# Substitutions in a minibinder directed at ribonuclease VapC

## The starting design

The starting design was a 63-residue minibinder that lay against ribonuclease VapC from Actinomycetes, using its N-terminal loop and first helix. All structures and binding effects described here were inferred by computation, and none was observed in an experiment.

Target sequence: MQVVDASAVLDLLLRTPRGERVHALLDRDDVWAPQLVEVEVCSALARLERAGKVSPERLTRAYDSWRTFPYTAVSLSALRDRAWLLRDSVRVVDAFYVAAAVTLGAPLLTSDARLARSPVKGAAILLAQ

Starting binder sequence: QRFEVSAEFLEAFSELRKLERGGSSDPKVLAKIYLKLYEIAKRDGQTEKAEHYLRKHEEYLAQ

Computed backbone of the complex, before any changes:
């Protein structure tokens, strides 16, 4: 059982070197994420397209892979109060992923080193680097 | 395949994981939580998870 954040998902979808590390660490049959991950993945893919940092072909493959990516979604309202309590330790957006990990008693898989360095308690953070 | 879990499920599941991680387990308490998870999963159409929770409920109930 693992919680994944948008950074780990994006690196996996885009097949970056960190994405190969995410793939190696991923418990593919038991992936969880806040529903917020839907917005974050799409927003980041759109931003990469607008910046010209991904080819149209690579973007299409990444989005198609996202559409079929299996995970169990956690409602934001179920996480809100715990995420709010974490606001002094991490950005509020990241706090929803940490709250999911703490609530489920599961590790958080991320490729974001700044999140991995955060002073959070109650969940192990796995950094794909 | 994507499933969304409710706050009701997450509350019950979180309690279950705390008891299992703490090493303190009253079989009657665990059986009751697994029955609740079964009912939620069945209502939500998660047939495979519902069958798993029912088996765990019966396992603890027999202790």
């Amino acid at each position: 059982m693992q919680v994944v954040d948008a950074s780990a998902v994006l690196d996996l979808l885009l097949r970056t070197p960190r994405g190969e590390r995410v793939h190696a660490l991923l418990d593919r049959d038991d992936v969880w994420a806040p529903q917020l991950v839907e917005v974050e993945v799409c927003s980041a893919l759109a931003r990469l397209e607008r910046a010209g940092k991904v080819s149209p072909e690579r973007l299409t493959r990444a989005y198609d892979s996202w559409r079929t990516f299996p995970y169990t979604a956690v409602s934001l309202s179920a996480l809100r109060d715990r995420a709010w309590l974490l606001r002094d330790s991490v950005r509020v957006v990241d706090a929803f992923y940490v709250a999911a990990a703490v609530t489920l008693g599961a590790p958080l898989l991320t490729s974001d080193a700044r999140l991995a360095r955060s002073p959070v308690k109650g969940a192990a953070i796995l950094l794909a680097q | 395949q994507r499933f969304e879990v409710s706050a009701e499920f997450l509350e019950a599941f979180s309690e279950l994981r705390k008891l299992e991680r703490g090493g303190s387990s009253d079989p009657k308490v665990l059986a009751k939580i697994y029955l609740k998870l079964y009912e939620i999963a069945k209502r939500d159409g998660q047939t495979e998870k519902a069958e798993h929770y029912l088996r765990k409920h019966e396992e603890y109930l027999a202790q």

The binder's loop ran alongside a target strand, with F3 and V5 forming backbone hydrogen bonds to target A73. Binder R2 made a salt bridge with target E38, and binder V5 rested on target W32 and V74. From the helix, A7 met target A78, while L10 and F13 covered a largely nonpolar patch around target L104. Farther along, binder S14 and R17 hydrogen-bonded to the target backbone from T103 to G105.

Each mutant was made from, and compared with, the best design up to that point, called the parent. All substitutions refer to the binder.

## R17F

R17, in the first helix, lay against target L104 and hydrogen-bonded to the backbone of L104 and G105. Phenylalanine in its place was predicted to impair binding. The mutant could not be placed reliably on the target, but a plausible cause was that a phenyl ring cannot donate the hydrogen bonds that arginine offers to backbone carbonyls.

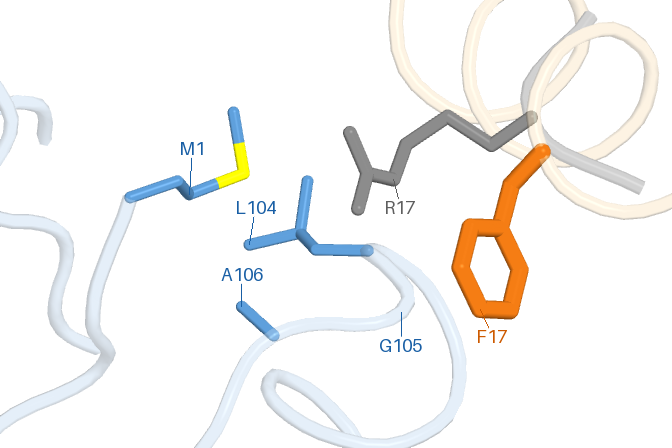
R17F beside target M1, L104, G105 and A106, with the old side chain in gray, the new one in orange and target residues in blue. Each close-up shows one of several predicted models, with close polar atoms joined by dashes; the text goes by what most predictions agree on, which may be fewer bonds.

## F13K

One helical turn earlier, F13 rested on target M1 and L104. Predicted affinity fell when it became lysine, and no dependable binding arrangement emerged. A flexible, charged side chain was probably a poor cover for these two hydrophobic residues.

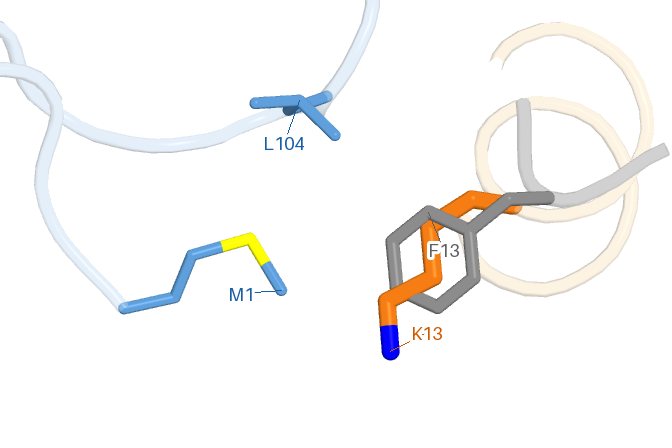
F13K with target M1 and L104.

## R17H

Histidine was next substituted for R17, the helix residue bonded to the backbone of target L104 and G105. The predicted effect was negative, and the mutant's position on the target was uncertain. Histidine can donate a hydrogen bond, but it is shorter than arginine and mostly uncharged, so it may have been unable to serve the same backbone groups.

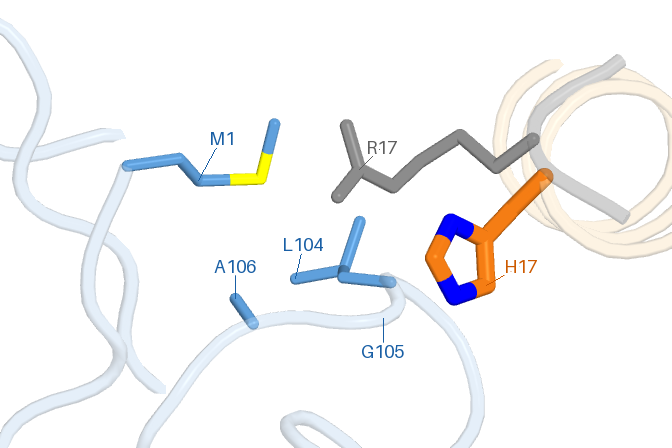
R17H with target M1, L104, G105 and A106.

## E4Y

E4, in the N-terminal loop, leaned on target A73. Its replacement by tyrosine was predicted to improve binding, and this mutant became the parent. Y4 touched target Q35 and S75 as well as A73, and binder V5 gained contact with target T72. The wider contact may have helped, as may the removal of a negative charge from a loop that approached the acidic target E38.

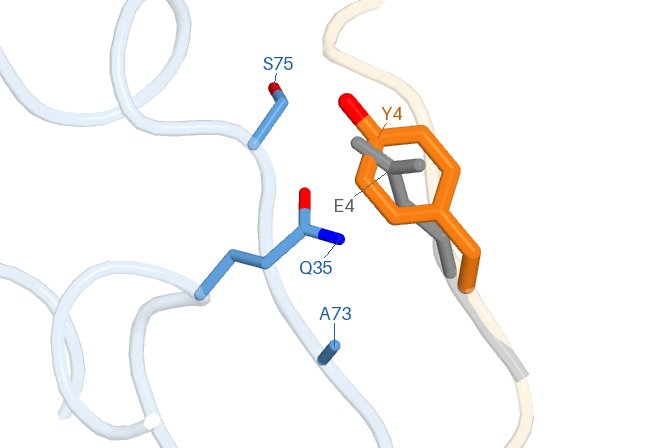
E4Y with target Q35, A73 and S75.

## F3L and R17F

This mutant combined a loop substitution with a helix substitution. F3 had paired its backbone with target Y71 and A73, while R17 had touched target M1 and L104 and bonded to the backbone of L104 and G105. Predicted affinity fell sharply, leaving no trustworthy model of the complex. R17F had already been unfavorable alone, so the contribution of F3L could not be judged.

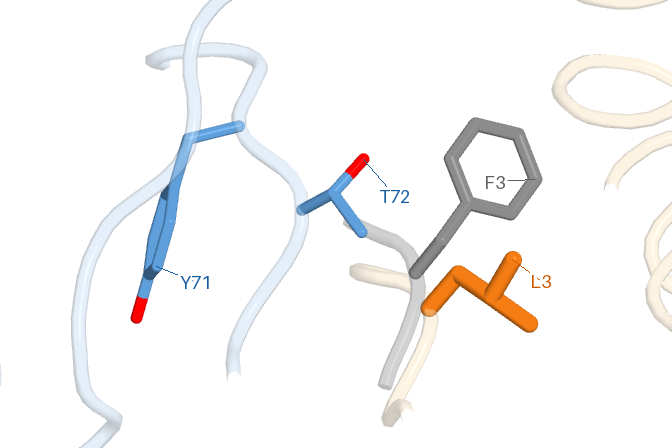
F3L with target Y71 and T72.

## F3Y

Tyrosine added a hydroxyl to the ring of F3, whose backbone was hydrogen-bonded to target Y71 and A73. Predicted binding was essentially unchanged, and the parent was retained. Y3 made the same backbone bonds, as might be expected for interactions that do not directly involve the side chain.

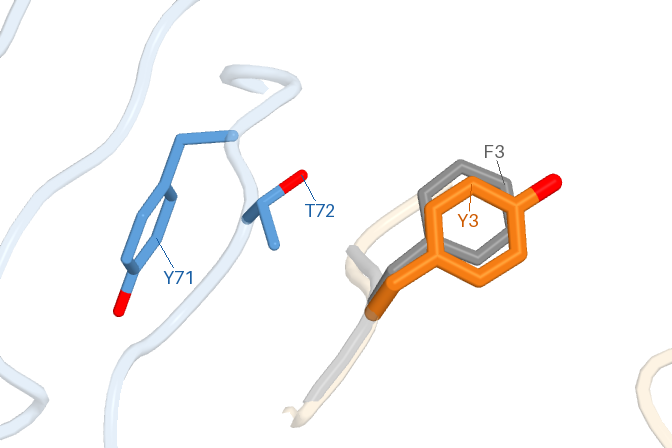
F3Y with target Y71 and T72.

## S6N

S6, just ahead of the first helix, only grazed target S75. Asparagine here was predicted to strengthen binding and was carried forward. N6 brushed target S75 and A78, contacts too faint to explain the gain. Both serine and asparagine commonly cap the start of a helix, so a small change in local geometry was one possibility.

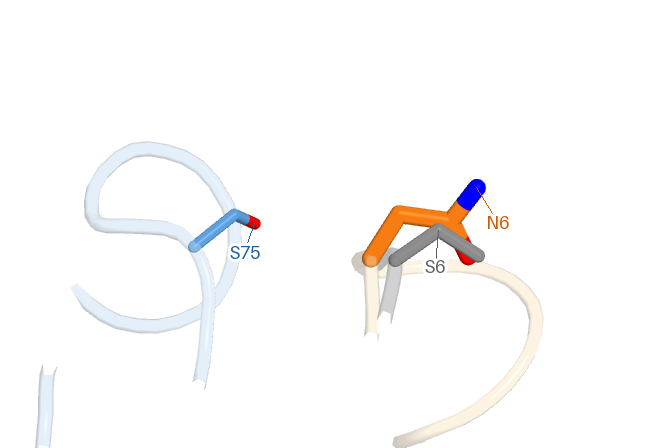
S6N with target S75.

## S14A and H52E

In the parent, S14 lay against target T103, whereas H52, in the third helix, had no lasting contact with the target. Predicted affinity rose with the two substitutions, and both were kept. A14 still packed against T103 and E52 stayed clear of the interface, while binder F3 lost its backbone bond to target Y71. Alanine may have stabilized the first helix, or glutamate may have acted through the binder's charge or fold, but neither was tested alone.

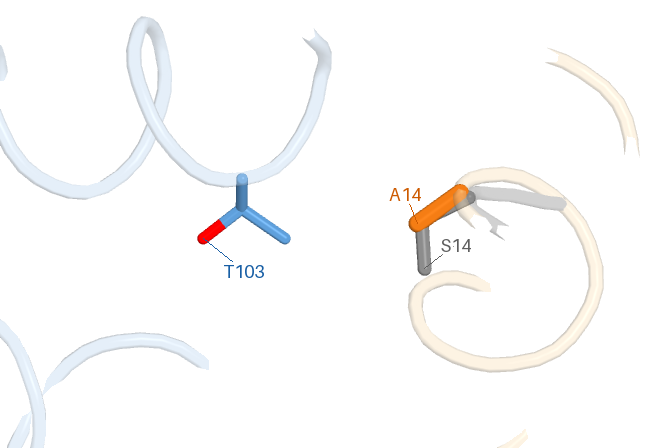
S14A with target T103.

## A14G and R17Q

Two residues of the first helix changed together: A14, which sat on target T103, and R17, which touched target M1 and bonded to the backbone of L104 and G105. The pair was predicted to weaken binding greatly. G14 scarcely reached T103, and Q17 kept the M1 contact without the hydrogen bonds. New contacts from binder F9 to target W32 and from binder L10 to target V74 apparently did not compensate. Either substitution could have been responsible for the decline.

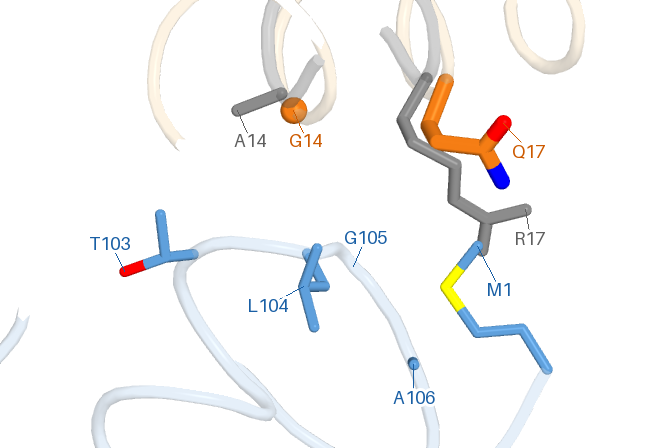
R17Q and A14G with target M1, T103, L104, G105 and A106.

## A7N

A7, near the start of the first helix, faced target A78. With asparagine there, the predicted effect was negative. N7 still touched A78, so no lost contact accounted for the result. A polar amide may have suited this small nonpolar surface less well than a methyl group, and asparagine also favors helices less than alanine does.

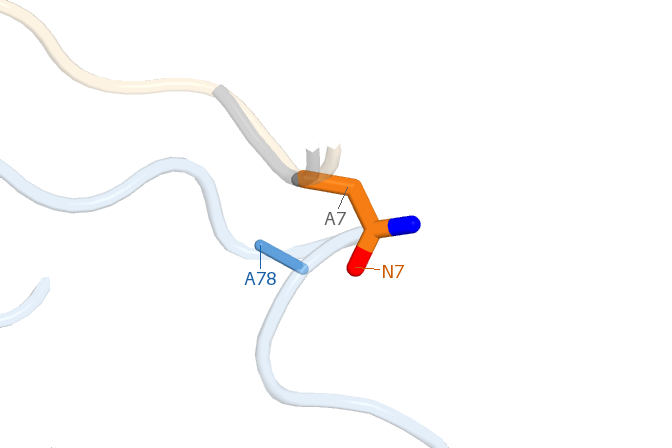
A7N with target A78.

## R2K

In the loop, R2 formed the salt bridge with target E38, hydrogen-bonded to the backbone of target W66 and F69, and lay on target Y71. Lysine was predicted to impair binding. K2 preserved the salt bridge and the Y71 contact but lost the backbone bonds. Positive charge alone therefore seemed insufficient, probably because arginine's branched guanidinium group can engage several acceptors at once.

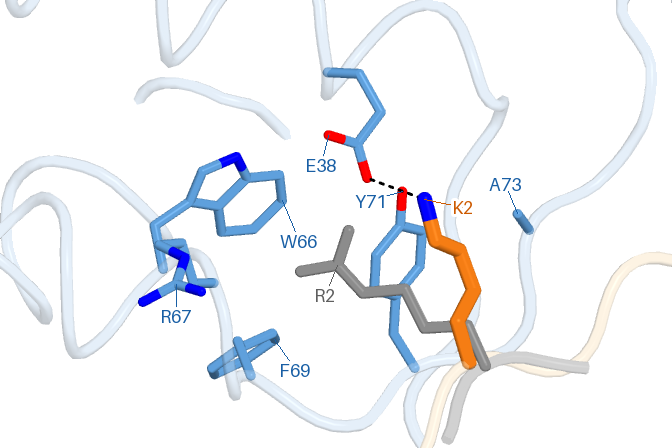
R2K with target E38, W66, R67, F69, Y71 and A73.

## A14Y

Tyrosine replaced A14, whose methyl group nestled against target T103. Predicted affinity fell steeply. Despite its size, Y14 made only marginal contact with T103, which suggested that the ring could not fit where the helix came close to the target.

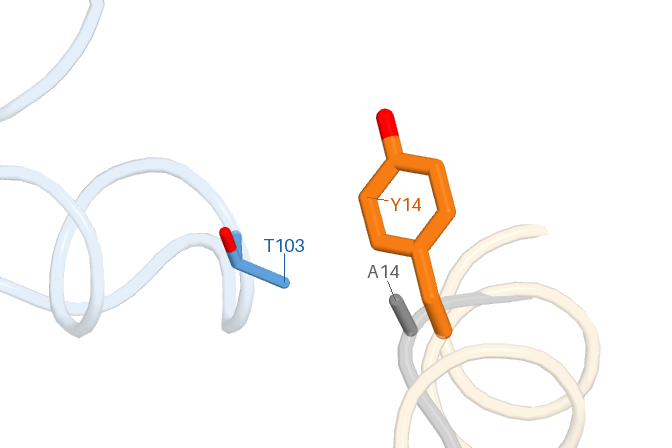
A14Y with target T103.

## Y4R

Loop residue Y4, which in this parent lay against target Q35, was changed to arginine. The substitution was predicted to improve binding, and the mutant became the new parent. R4 merely brushed target A73, so direct packing did not explain the gain. The progression from glutamate through tyrosine to arginine was consistent with a preference for more positive charge here, although that remained an inference.

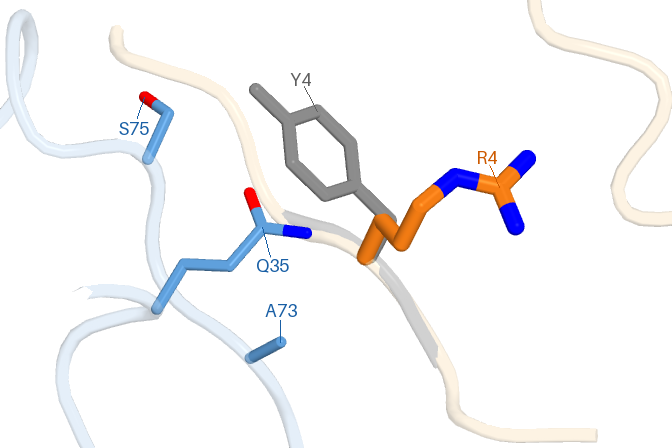
Y4R with target Q35, A73 and S75.

## L10V

L10 projected from the first helix onto target T103 and L104. Shortening it to valine had a strongly negative predicted effect. V10 only skimmed target V74, A78, T103 and L104, although binder V5 gained contact with V74. Valine is hydrophobic but probably lacked the reach to fill this space, and its branching near the backbone is less suited to a helix.

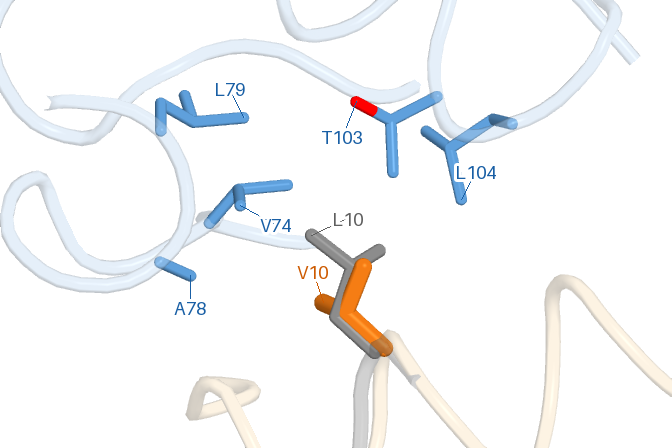
L10V with target V74, A78, L79, T103 and L104.

## L10K

Lysine was then placed at L10, the leucine seated on target T103 and L104. Predicted binding weakened severely, and the complex could not be modelled with confidence. Lysine had the length but would have brought a charge into mostly nonpolar surroundings. Taken with valine, this suggested that the position needed both reach and hydrophobicity.

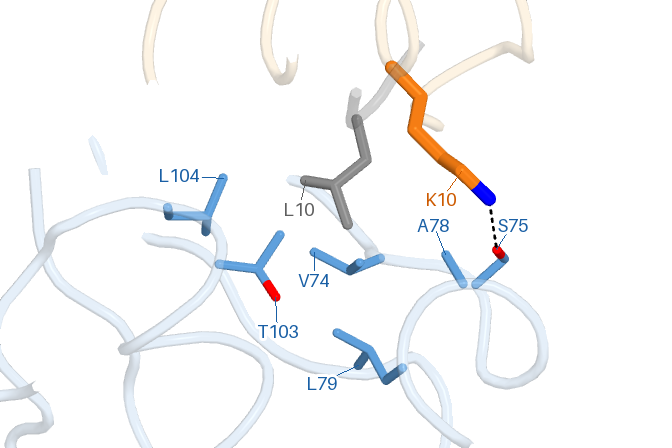
L10K with target V74, S75, A78, L79, T103 and L104.

## F3Y in the R4 parent

Tyrosine was again substituted for F3, which now rested on target T72 and paired its backbone with A73. Predicted affinity fell. Y3 kept the backbone bond but lost the T72 contact, while binder V5 gained contact with target V74. The hydroxyl may have mattered only once the ring packed against T72, which would fit its neutral effect in the earlier parent.

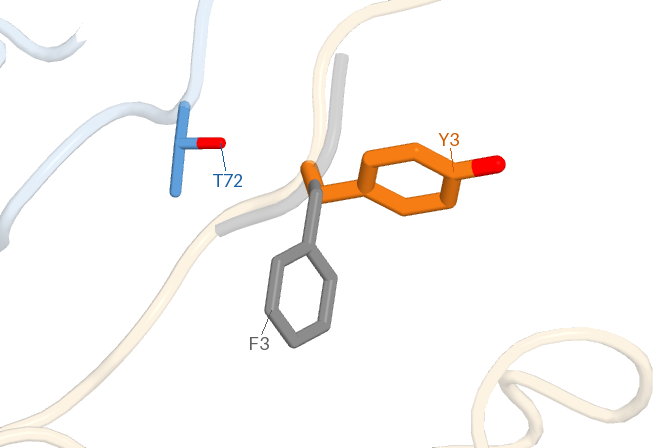
F3Y with target T72.

## R17W

Tryptophan took the place of R17, which lay on target M1 and L104 and bonded to the backbone of L104 and G105. The mutant was predicted to bind much more weakly. W17 retained only the M1 contact. Its rigid indole carries a hydrogen-bond donor but presumably could not present it as arginine did.

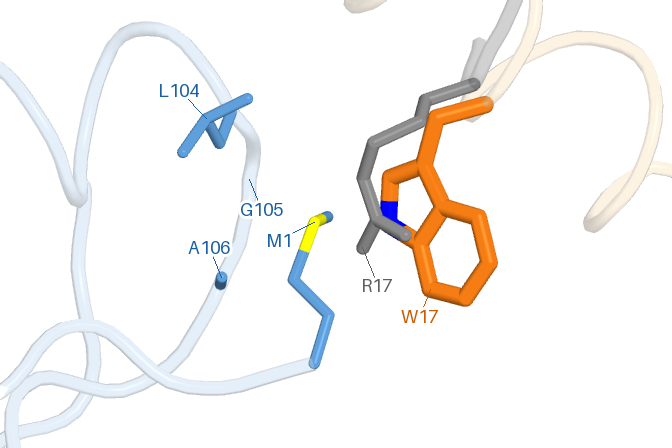
R17W with target M1, L104, G105 and A106.

## R17F in the R4 parent

Phenylalanine was also tested in this parent at R17, with its contacts to target M1 and L104 and its bonds to the L104 and G105 backbone. The predicted effect was strongly negative. F17 packed against target M1, L104, G105 and A106 but formed no hydrogen bonds. Binder F13 lost its hold on M1 and L104, while V5 and L10 gained contact with target V74. Broader packing at position 17 thus seemed a poor exchange for the polar bonds and the seating of F13.

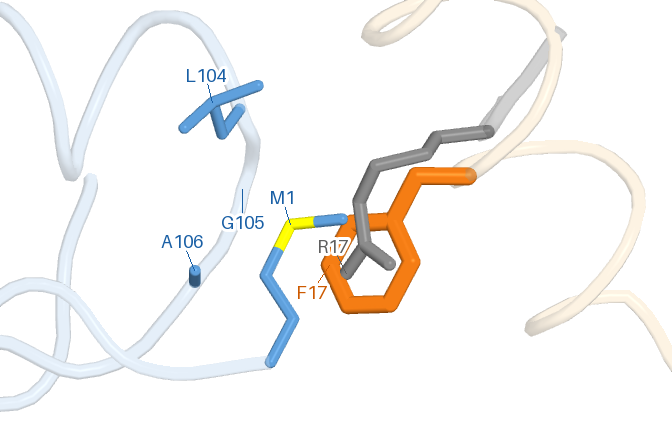
R17F with target M1, L104, G105 and A106.

## A14G

Glycine alone was substituted for A14, removing the methyl group that touched target T103. Predicted affinity dropped markedly. G14 had no persistent target contact, and binder L10 came away from T103 and L104, although V5 gained contact with target V74. Glycine probably both left a gap and loosened the helix. This substitution might therefore have been enough to account for the decline of the earlier A14G and R17Q mutant.

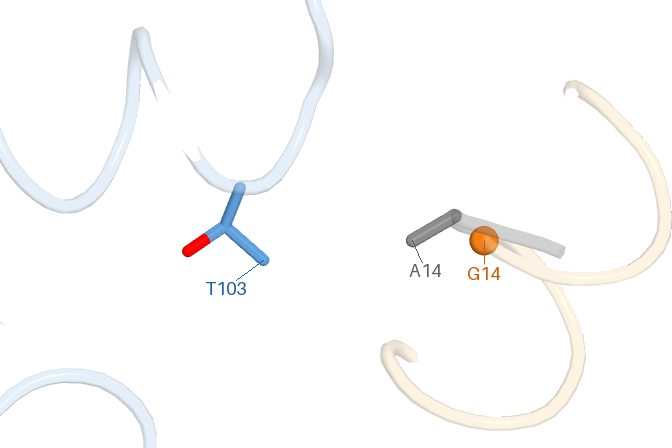
A14G with target T103.

## The final design

The best design was the mutant obtained with Y4R, which differed from the start by E4R, S6N, S14A and H52E. It was predicted to bind far better than the starting design, and its interface was modelled with confidence.

Final binder sequence: QRFRVNAEFLEAFAELRKLERGGSSDPKVLAKIYLKLYEIAKRDGQTEKAEEYLRKHEEYLAQ

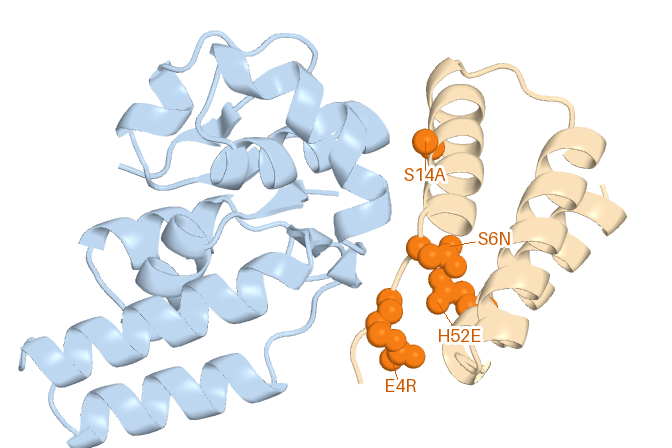
The whole final complex, with the target in pale blue, the binder in pale orange and the side chains that differ from the start as orange spheres.

## What this target wants from a binder

The predictions favored an extended loop and a helix, each anchored by an arginine. Binder R2 joined target E38 to the backbone of W66 and F69 in a network that lysine did not reproduce. Binder R17 engaged the backbone of target L104 and G105, and every mutant lacking it fared worse. Binder R21 also bonded to G105 in the final model, but was never varied.

Between these anchors, the predictions favored backbone pairing and closely fitted nonpolar side chains. Binder F3 and the untested V5 paired with target A73, with V5 also bonding to S75 and resting on W32 and T72. Phenylalanine was the preferred residue at position 3 once it packed on T72. On the helix, the favored residues were alanine at 7 against target A78, leucine at 10 against T103 and L104, phenylalanine at 13 against M1, W32 and L104, and alanine at 14 against T103. At the margin, arginine at 4 and asparagine at 6 were favored despite little direct contact.

The predictions argued against lysine at binder positions 2, 10 or 13, asparagine at 7, a shorter side chain at 10, glycine or a bulky ring at 14, and aromatic residues at 17.